A binder to this site on DNA polymerase III subunit delta from Flavobacteriales faces a mixed chemical problem. Phenylalanine and methionine side chains offer nonpolar surface to bury, but they lie among acidic residues, glutamines and backbone groups that are costly to strip of water. The binder here is a nanobody of 113 residues. All structures and binding outcomes described are computed, and none is measured.

Target sequence: MSPVESLIKDIKNKNYKPIYFLAGDEPFFIDQVTDLLEESILPEEEKGFNQTIVYGQDVEIGQLIGMARQYPMGAEKAVVIVKEAQHLSRTIDQLEMYVNQVQESTVLIINYKGNSLDKRKKIYKVLNEKGYYHEFKKIYESEIPVWIEQKVAASQFKIEPKAKFLLTDYVGADLSRLNNELEKLFRLIISKKTSELVKITMFLS

Starting nanobody: EVQLVESGGGVVQPGGSLRLSCVASRIKFPLLNMAWYRQTPGNQRDWLATINKNGETKYADSVKGRFTVSRDNAKNTVYLQMNSLRPEDTALYYCRDWLLDYWGQGTLVTVSS

Structure prediction before any mutation:
């Protein structure tokens, strides 16, 4: 099971860590995990008081730590999502004090896109030791057809080898674009009331 | 850094009304969850009301129906309208930026005949 699949499985089973430090150069996986956490942790009626979304360029690290330390209001969990947290890279080491004394009722989700932490630094070592650090790298172009097949199968469709190649050739390694095109095709197939084993090839032309 | 300043406290008779204000300054983004607390000597601060960025509110049972929290995002200000005041409402009233754990200095409300 891939690291992404394992992480998604844990989240779907409601096994939340207090920190998700999501780093790397594949924003699709970072966004996928973040969206799942946002959907999974709090029921909609709790989000107004207990979920906070901020951008890294709009906050200082001390403010972020203060937000993360707050207790939830009328809920068991609070959620703090920091988008574009690479803009905090100059002060990110200060997060170490929070990692050593987390607020257990908070799930802190950090989107550290386009880069990774220096593995020699204490902040990386503490996050990694506790299982809070997740790095998502771009997959090789040769892996794209397998990714497409897995995505299609997870949606209970089937794709012919020719269609996998055509999609890979047309879209390339842009997983966000590939995902969007596949979702469009799934909706089109469903709207035509075809069998669950409909071949995607006939919709790509 | 965020600075919160409460105002509007004073002396009022039982059954009277007061409106407290909390003005936030030195903010980089809109106020999120804001709350009102009160404290009597020798006691912990009691939560009274919270208002989120969308204007949704929650109240402690002790003040529900008598107090109303509101906000003016254009002025970075949160209000506490207090009606039907009782002697037991006498306290130092604080506003709090719930998420940043930042407090004002408080404004004193005294309810006495």
């Amino acid at each position: 099971m891939s690291p992404v699949e394992s992480l998604i499985k844990d989240i779907k089973n409601k096994n939340y860590k207090p920190i998700y430090f999501l780093a790397g150069d594949e924003p699709f996986f970072i966004d996928q995990v973040t969206d799942l956490l946002e959907e999974s942790i709090l029921p909609e009626e709790e989000k107004g008081f207990n979920q906070t979304i901020v951008y890294g360029q709009d906050v200082e690290i001390g403010q972020l730590i203060g937000m993360a330390r707050q207790y939830p209001m009328g809920a068991e969990k609070a959620v703090v999502i920091v988008k574009e947290a690479q803009h905090l890279s100059r002060t990110i080491d200060q997060l170490e004090m929070y990692v050593n004394q987390v607020q257990e009722s908070t799930v802190l989700i950090i989107n550290y896109k386009g880069n990774s932490l220096d593995k020699r630094k204490k902040i990386y070592k503490v996050l990694n030791e506790k299982g809070y650090y997740h790095e998502f790298k771009k997959i090789y172009e040769s892996e794209i057809p397998v990714w497409i097949e897995q995505k299609v199968a997870a949606s209970q469709f089937k794709i012919e080898p020719k269609a996998k190649f055509l999609l890979t050739d047309y879209v390339g390694a842009d997983l966000s674009r590939l995902n969007n095109e596949l979702e469009k095709l799934f909706r089109l197939i469903i709207s035509k009331k075809t069998s669950e084993l409909v071949k995607i090839t006939m919709f790509l032309s | 850094e965020v600075q919160l300043v409460e105002s509007g406290g004073g002396v009022v008779q039982p059954g009277g009304s007061l409106r407290l204000s909390c003005v936030a300054s030195r903010i980089k983004f809109p106020l999120l969850n804001m709350a009102w607390y009160r404290q009597t000597p020798g006691n912990q601060r009691d939560w009274l009301a919270t208002i989120n960025k969308n204007g949704e509110t929650k109240y402690a049972d002790s003040v529900k129906g008598r107090f109303t929290v509101s906000r003016d995002n254009a002025k970075n200000t949160v209000y506490l309208q207090m009606n039907s005041l009782r002697p037991e409402d006498t306290a130092l009233y604080y506003c709090r930026d719930w998420l940043l754990d930042y407090w004002g200095q408080g404004t004193l409300v005294t309810v006495s005949s």

Numbering is sequential along each chain, with no antibody scheme. Initially, binder residues Asn33, Thr50, Asn52, Glu56 and Lys58 surround target Phe49, while binder Trp47, Thr50 and Trp98 meet target Met73. In CDR1, Phe29 rests against target Val59 and Met67, and Lys28 forms a salt bridge with target Glu60. Each round modifies the best design so far, called the parent.

## Round 1

Asn52Asp + Thr57Ser + Asp101Thr is predicted to weaken binding. In the parent, CDR2 Asn52 hydrogen-bonds to the backbone of target Gly48, whereas the other two residues only graze the target. Aspartate lacks asparagine's amide donor, which may matter, but the variant cannot be placed reliably and no replacement is isolated.

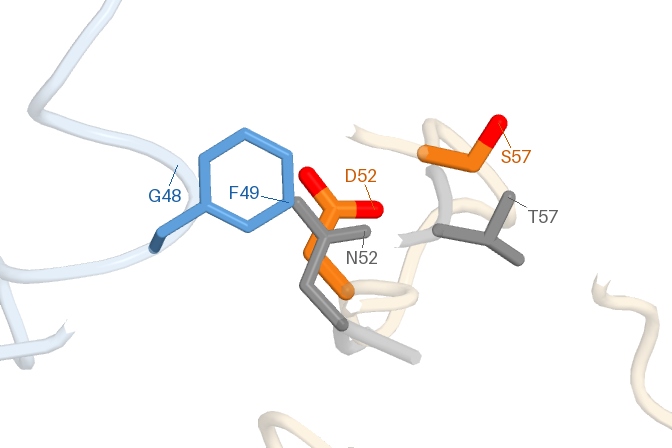
Asn52Asp and Thr57Ser near target Gly48 and Phe49, with old side chains gray, new ones orange and target residues blue. Only one of the repeated predictions is pictured each time, with dashes for its possible hydrogen bonds; the text follows the consensus of the predictions, so the two can differ.

## Round 2

With Glu56Tyr, predicted binding is weaker. Glu56 in CDR2 lies against target Phe49. An aromatic ring might seem a suitable neighbor for phenylalanine, but no dependable bound arrangement emerges, and the contacts do not explain the loss.

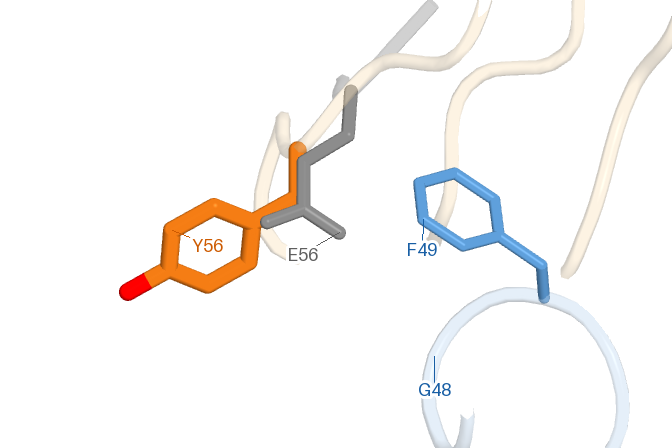
Glu56Tyr beside target Gly48 and Phe49.

## Round 3

Trp98Tyr is predicted to stabilize the complex and is carried forward. The smaller CDR3 ring preserves contact with target Met73 and adds a hydrogen bond to the backbone of target Tyr71. Tyrosine plausibly suits a spot where nonpolar surface adjoins an accessible peptide group.

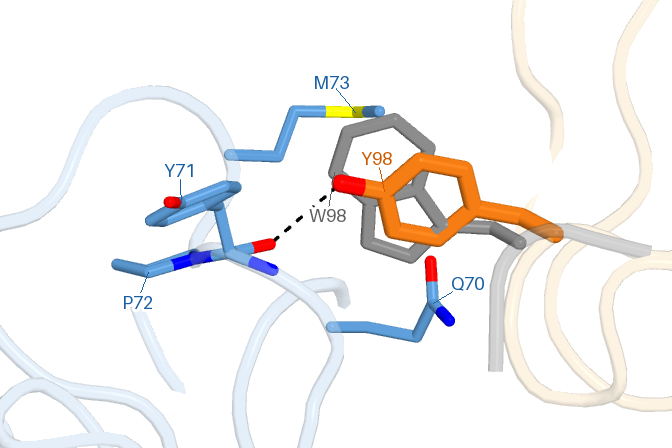
Trp98Tyr with target Gln70, Tyr71, Pro72 and Met73.

## Round 4

Glu56Tyr, on the new parent, is predicted to bind far worse. Glutamate's contact with target Phe49 again gives way to an uncertain complex, so binder Tyr98 does not by itself make this replacement tolerable.

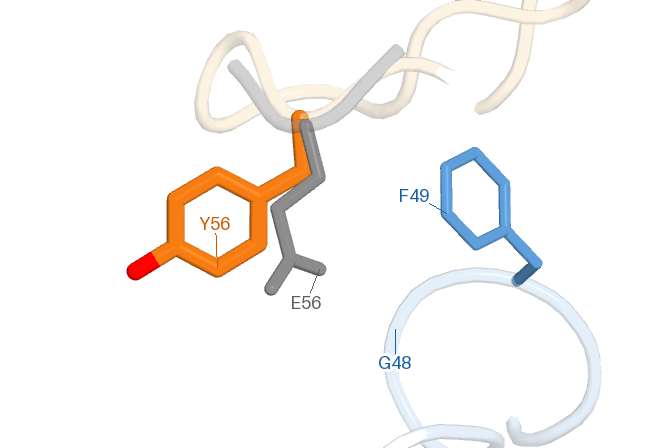
Glu56Tyr near target Gly48 and Phe49.

## Round 5

Phe29Asp + Asn52Gly + Tyr98Leu is predicted to destabilize the complex greatly. It removes a ring that meets target Asp58, Val59 and Met67, together with side chains at two positions that hydrogen-bond to the target backbone. No reliable placement results, and any of these losses could be responsible.

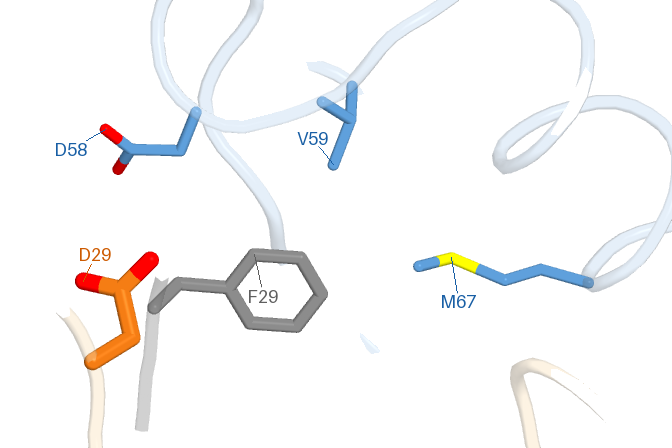
Phe29Asp, with the variant superimposed on the parent's pose, near target Asp58, Val59 and Met67.

## Round 6

For Glu56Gln + Lys58Met + Tyr98Leu, predicted binding is much weaker. Two CDR2 neighbors of target Phe49 lose their charges, and leucine has no hydroxyl to offer the backbone of target Tyr71. Leu98 is suspect, but it is never tested alone and this variant's geometry is unresolved.

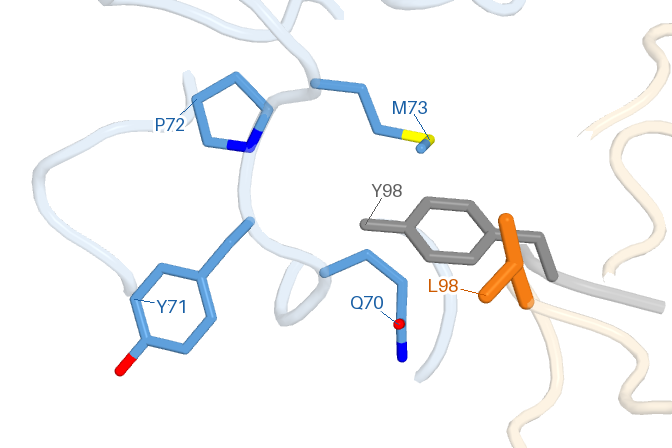
Tyr98Leu with target Gln70, Tyr71, Pro72 and Met73.

## Round 7

Asn33Leu + Glu56Tyr + Leu99Ile is predicted to strengthen binding and becomes the parent. The nanobody shifts on the target. In CDR1, Leu33 exchanges a backbone hydrogen bond to target Phe49 for nonpolar contact with that residue, while binder Tyr56 covers target Gly48 and Phe49. CDR3 position 99 leaves target Thr52 for Gln63, Gly66, Met67 and Gln70.

Binder Pro30 gains a backbone hydrogen bond to target Gln63, although some contacts disappear, including that of binder Phe29 with target Met67. Tyr56, twice unfavorable alone, may be accommodated by the new orientation, but the gain belongs to the combination.

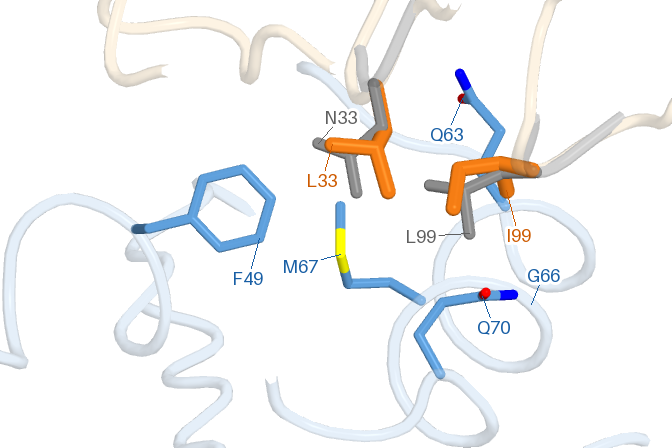
Leu99Ile and Asn33Leu, with the old binder superimposed on the new pose, among target Phe49, Gln63, Gly66, Met67 and Gln70.

## Round 8

Lys58Leu is predicted to weaken binding sharply. The parent's lysine touches both target Phe49 and Met73, presumably through its flexible hydrocarbon stem. Shorter, branched leucine may fit poorly in this particular parent, though there is no trustworthy structure to confirm it.

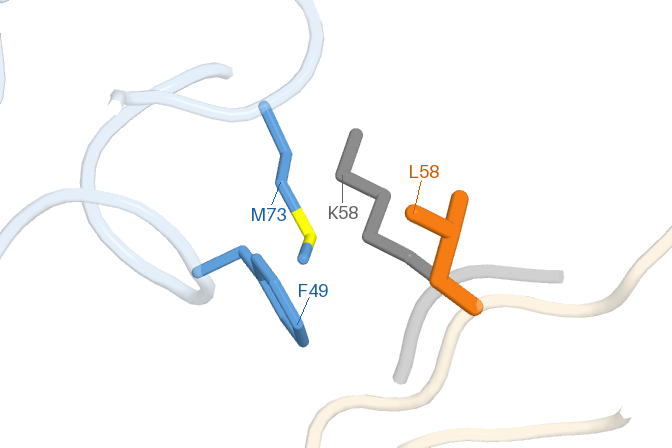
Lys58Leu with target Phe49 and Met73.

## Round 9

Leu31Pro + Thr57Val + Lys58Leu is predicted to bind far worse. Binder Leu31 has no persistent target contact, and Thr57 only brushes target Phe49. Replacing them fails to rescue Leu58 or give a credible complex, and proline may additionally constrain CDR1.

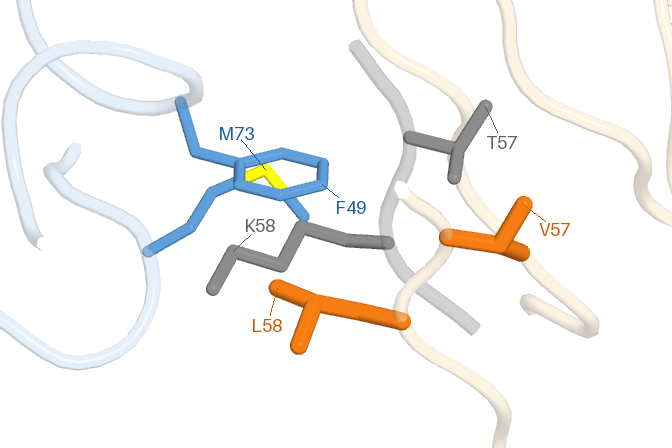
Lys58Leu and Thr57Val near target Phe49 and Met73.

## Round 10

Lys53Ile leaves predicted binding essentially unchanged, and the parent stays. CDR2 Lys53 lies against target Thr52 and Val54 and hydrogen-bonds to the backbone between them, whereas isoleucine merely skims target Thr52. New contacts, including binder Leu33 with target Met67 and a hydrogen bond from binder Asn52 to the target Phe49 backbone, may offset losses here and at binder Pro30 and Leu100.

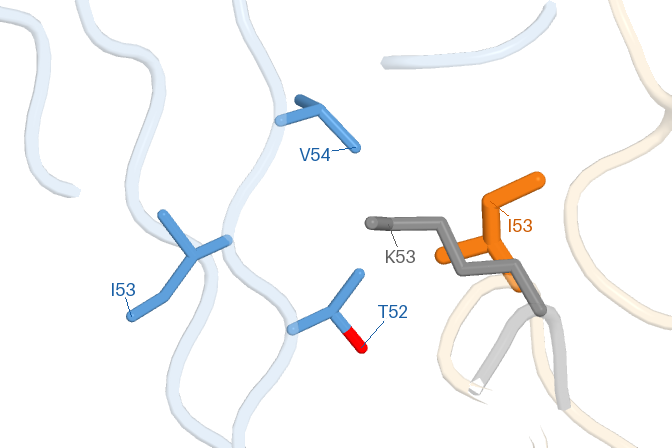
Lys53Ile beside target Thr52, Ile53 and Val54.

## Round 11

Phe29Asp makes predicted binding much weaker. The parent's ring lies along target Asp58, Val59 and Glu60. Aspartate sacrifices that broad surface and would bring negative charge toward two acidic residues, a likely reason that no convincing complex is found.

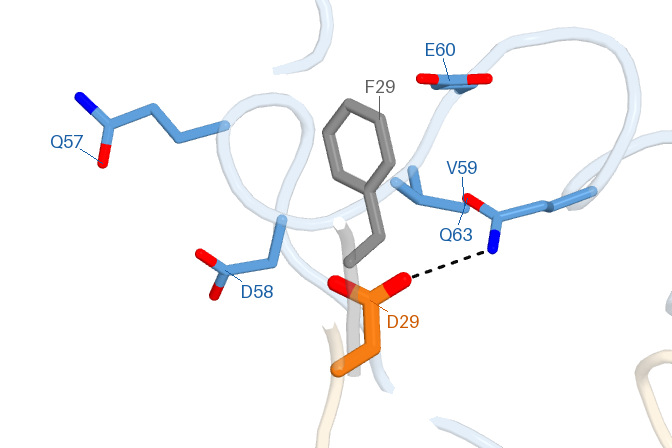
Phe29Asp with target Gln57, Asp58, Val59, Glu60 and Gln63.

## Round 12

Lys28Thr + Lys53Ile + Lys58Leu is predicted to destabilize the complex. Binder Leu58 retains contact with target Phe49 and Met73, so leucine can fit here. However, binder Ile53 scarcely reaches the target strand, binder Phe29 loses target Asp58 and Val59, and framework Trp47 loses target Met73, which together may explain the decline.

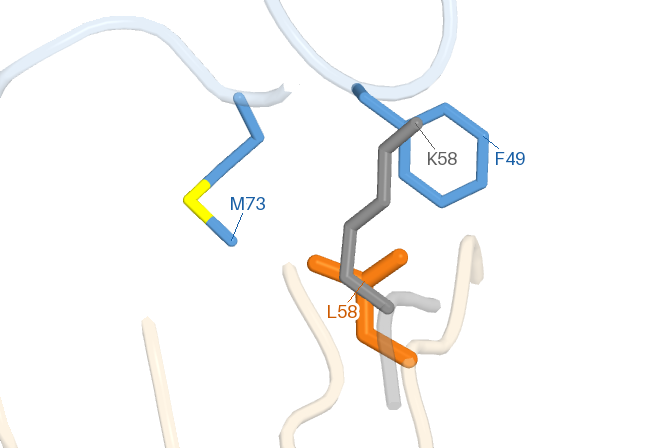
Lys58Leu beside target Phe49 and Met73.

## Round 13

Lys28Thr alone is predicted to bind far worse. Lys28 has no persistent target partner in this parent, and the variant's placement is uncertain, so direct contacts do not explain the result. Longer-range attraction to the acidic target loop is one possibility.

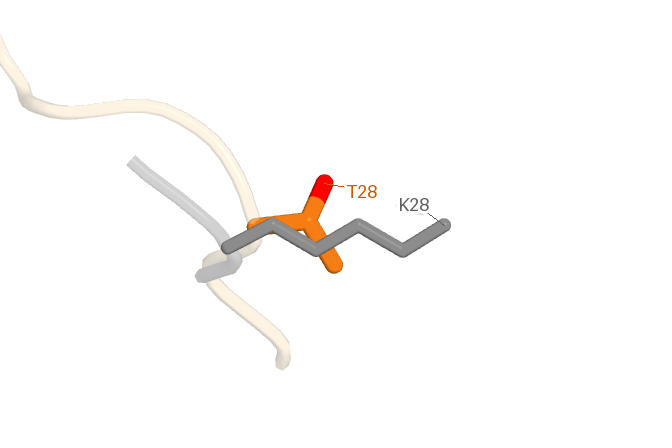
Lys28Thr, with the variant superimposed on the parent's pose and no target residue close enough to draw.

## Round 14

With Lys53Ile + Thr57Val + Lys58Leu, predicted binding is stronger, and all three replacements are kept. Binder Ile53 and Val57 touch the target only lightly, and Leu58 preserves the contacts with target Phe49 and Met73. The new contacts arise in CDR1, where Phe29, Leu32 and Leu33 reach target Gln57, Val59 and Met67, respectively. Binder Pro30 and Ile99 meanwhile release target Gln63.

Since Ile53 alone is neutral and Leu58 alone strongly unfavorable, the replacements appear to cooperate, perhaps by adjusting how the loops sit.

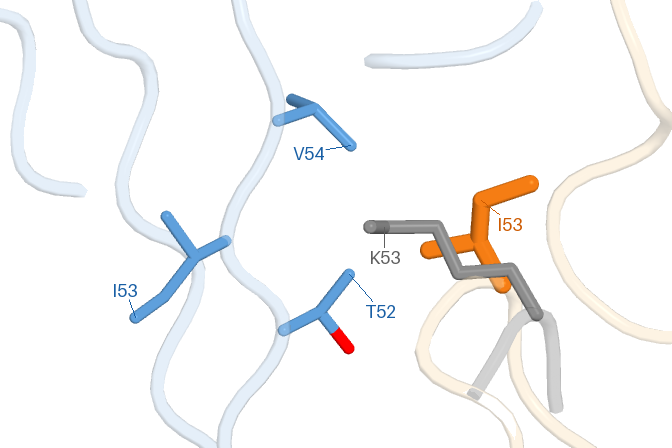
Lys53Ile near target Thr52, Ile53 and Val54.

## Round 15

Lys28Thr is predicted to weaken binding in this parent too. Here the lysine contacts target Glu60, while threonine finds no lasting partner, and binder Ile99 also loses target Gln70. The result is consistent with a benefit from positive charge near the acidic loop.

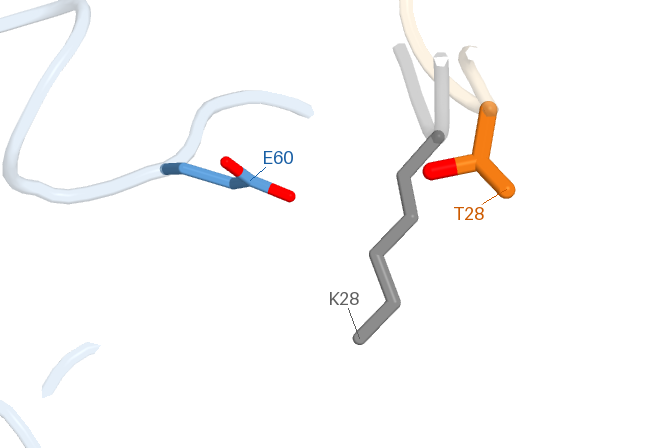
Lys28Thr with target Glu60.

## Round 16

Phe29Tyr + Leu58Tyr is predicted to stabilize the complex and is retained. Binder Tyr29 keeps the ring's contacts with target Gln57 through Glu60, and its hydroxyl may suit these polar surroundings. Binder Tyr58 extends beyond target Phe49 and Met73 to Gly74, while binder Thr50 regains target Met73. Broader coverage could explain the gain, but neither replacement is tested separately.

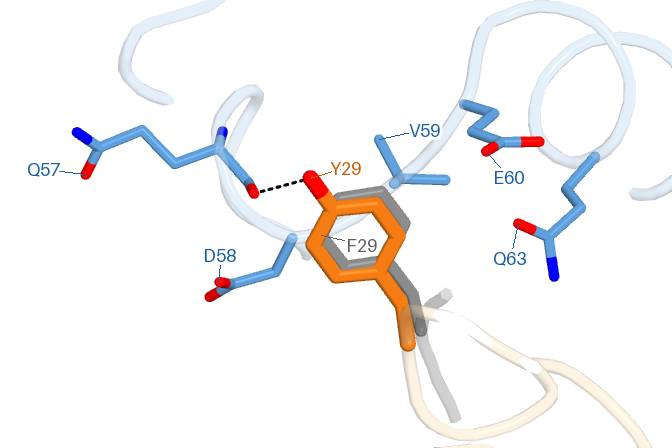
Phe29Tyr with target Gln57, Asp58, Val59, Glu60 and Gln63.

## What the target favors

The best design comes from round 16. It has a confidently modelled interface and is predicted to bind far better than the start, from which it differs by Phe29Tyr + Asn33Leu + Lys53Ile + Glu56Tyr + Thr57Val + Lys58Tyr + Trp98Tyr + Leu99Ile.

Final nanobody: EVQLVESGGGVVQPGGSLRLSCVASRIKYPLLLMAWYRQTPGNQRDWLATININGYVYYADSVKGRFTVSRDNAKNTVYLQMNSLRPEDTALYYCRDYILDYWGQGTLVTVSS

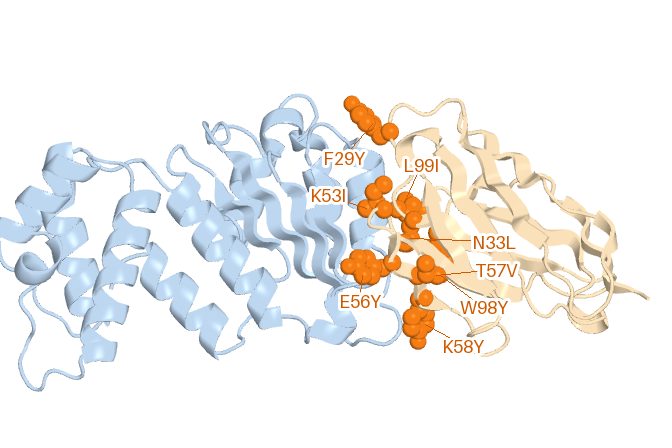
The final complex, with the target pale blue, the binder pale orange and side chains that differ from the start as orange spheres.

The predictions favor aromatic and aliphatic cover for the target's nonpolar residues: binder Leu33, Tyr56 and Tyr58 around target Phe49, binder Tyr58 and Tyr98 against target Met73, and binder Leu32, Leu33 and Ile99 against target Met67. Binder Asn52 and Asn54 complement these with hydrogen bonds to the target backbone. Near the acidic loop, the preference is for an aromatic ring at binder position 29 and lysine at 28, even though the lysine's direct contact is intermittent.

They argue against aspartate at binder position 29 and threonine at 28 and, less conclusively, against leucine at 98 or the loss of Asn52. Greater hydrophobicity alone is insufficient: binder Tyr56 and Leu58 each weaken predicted binding as single replacements and appear in improved designs only alongside other changes.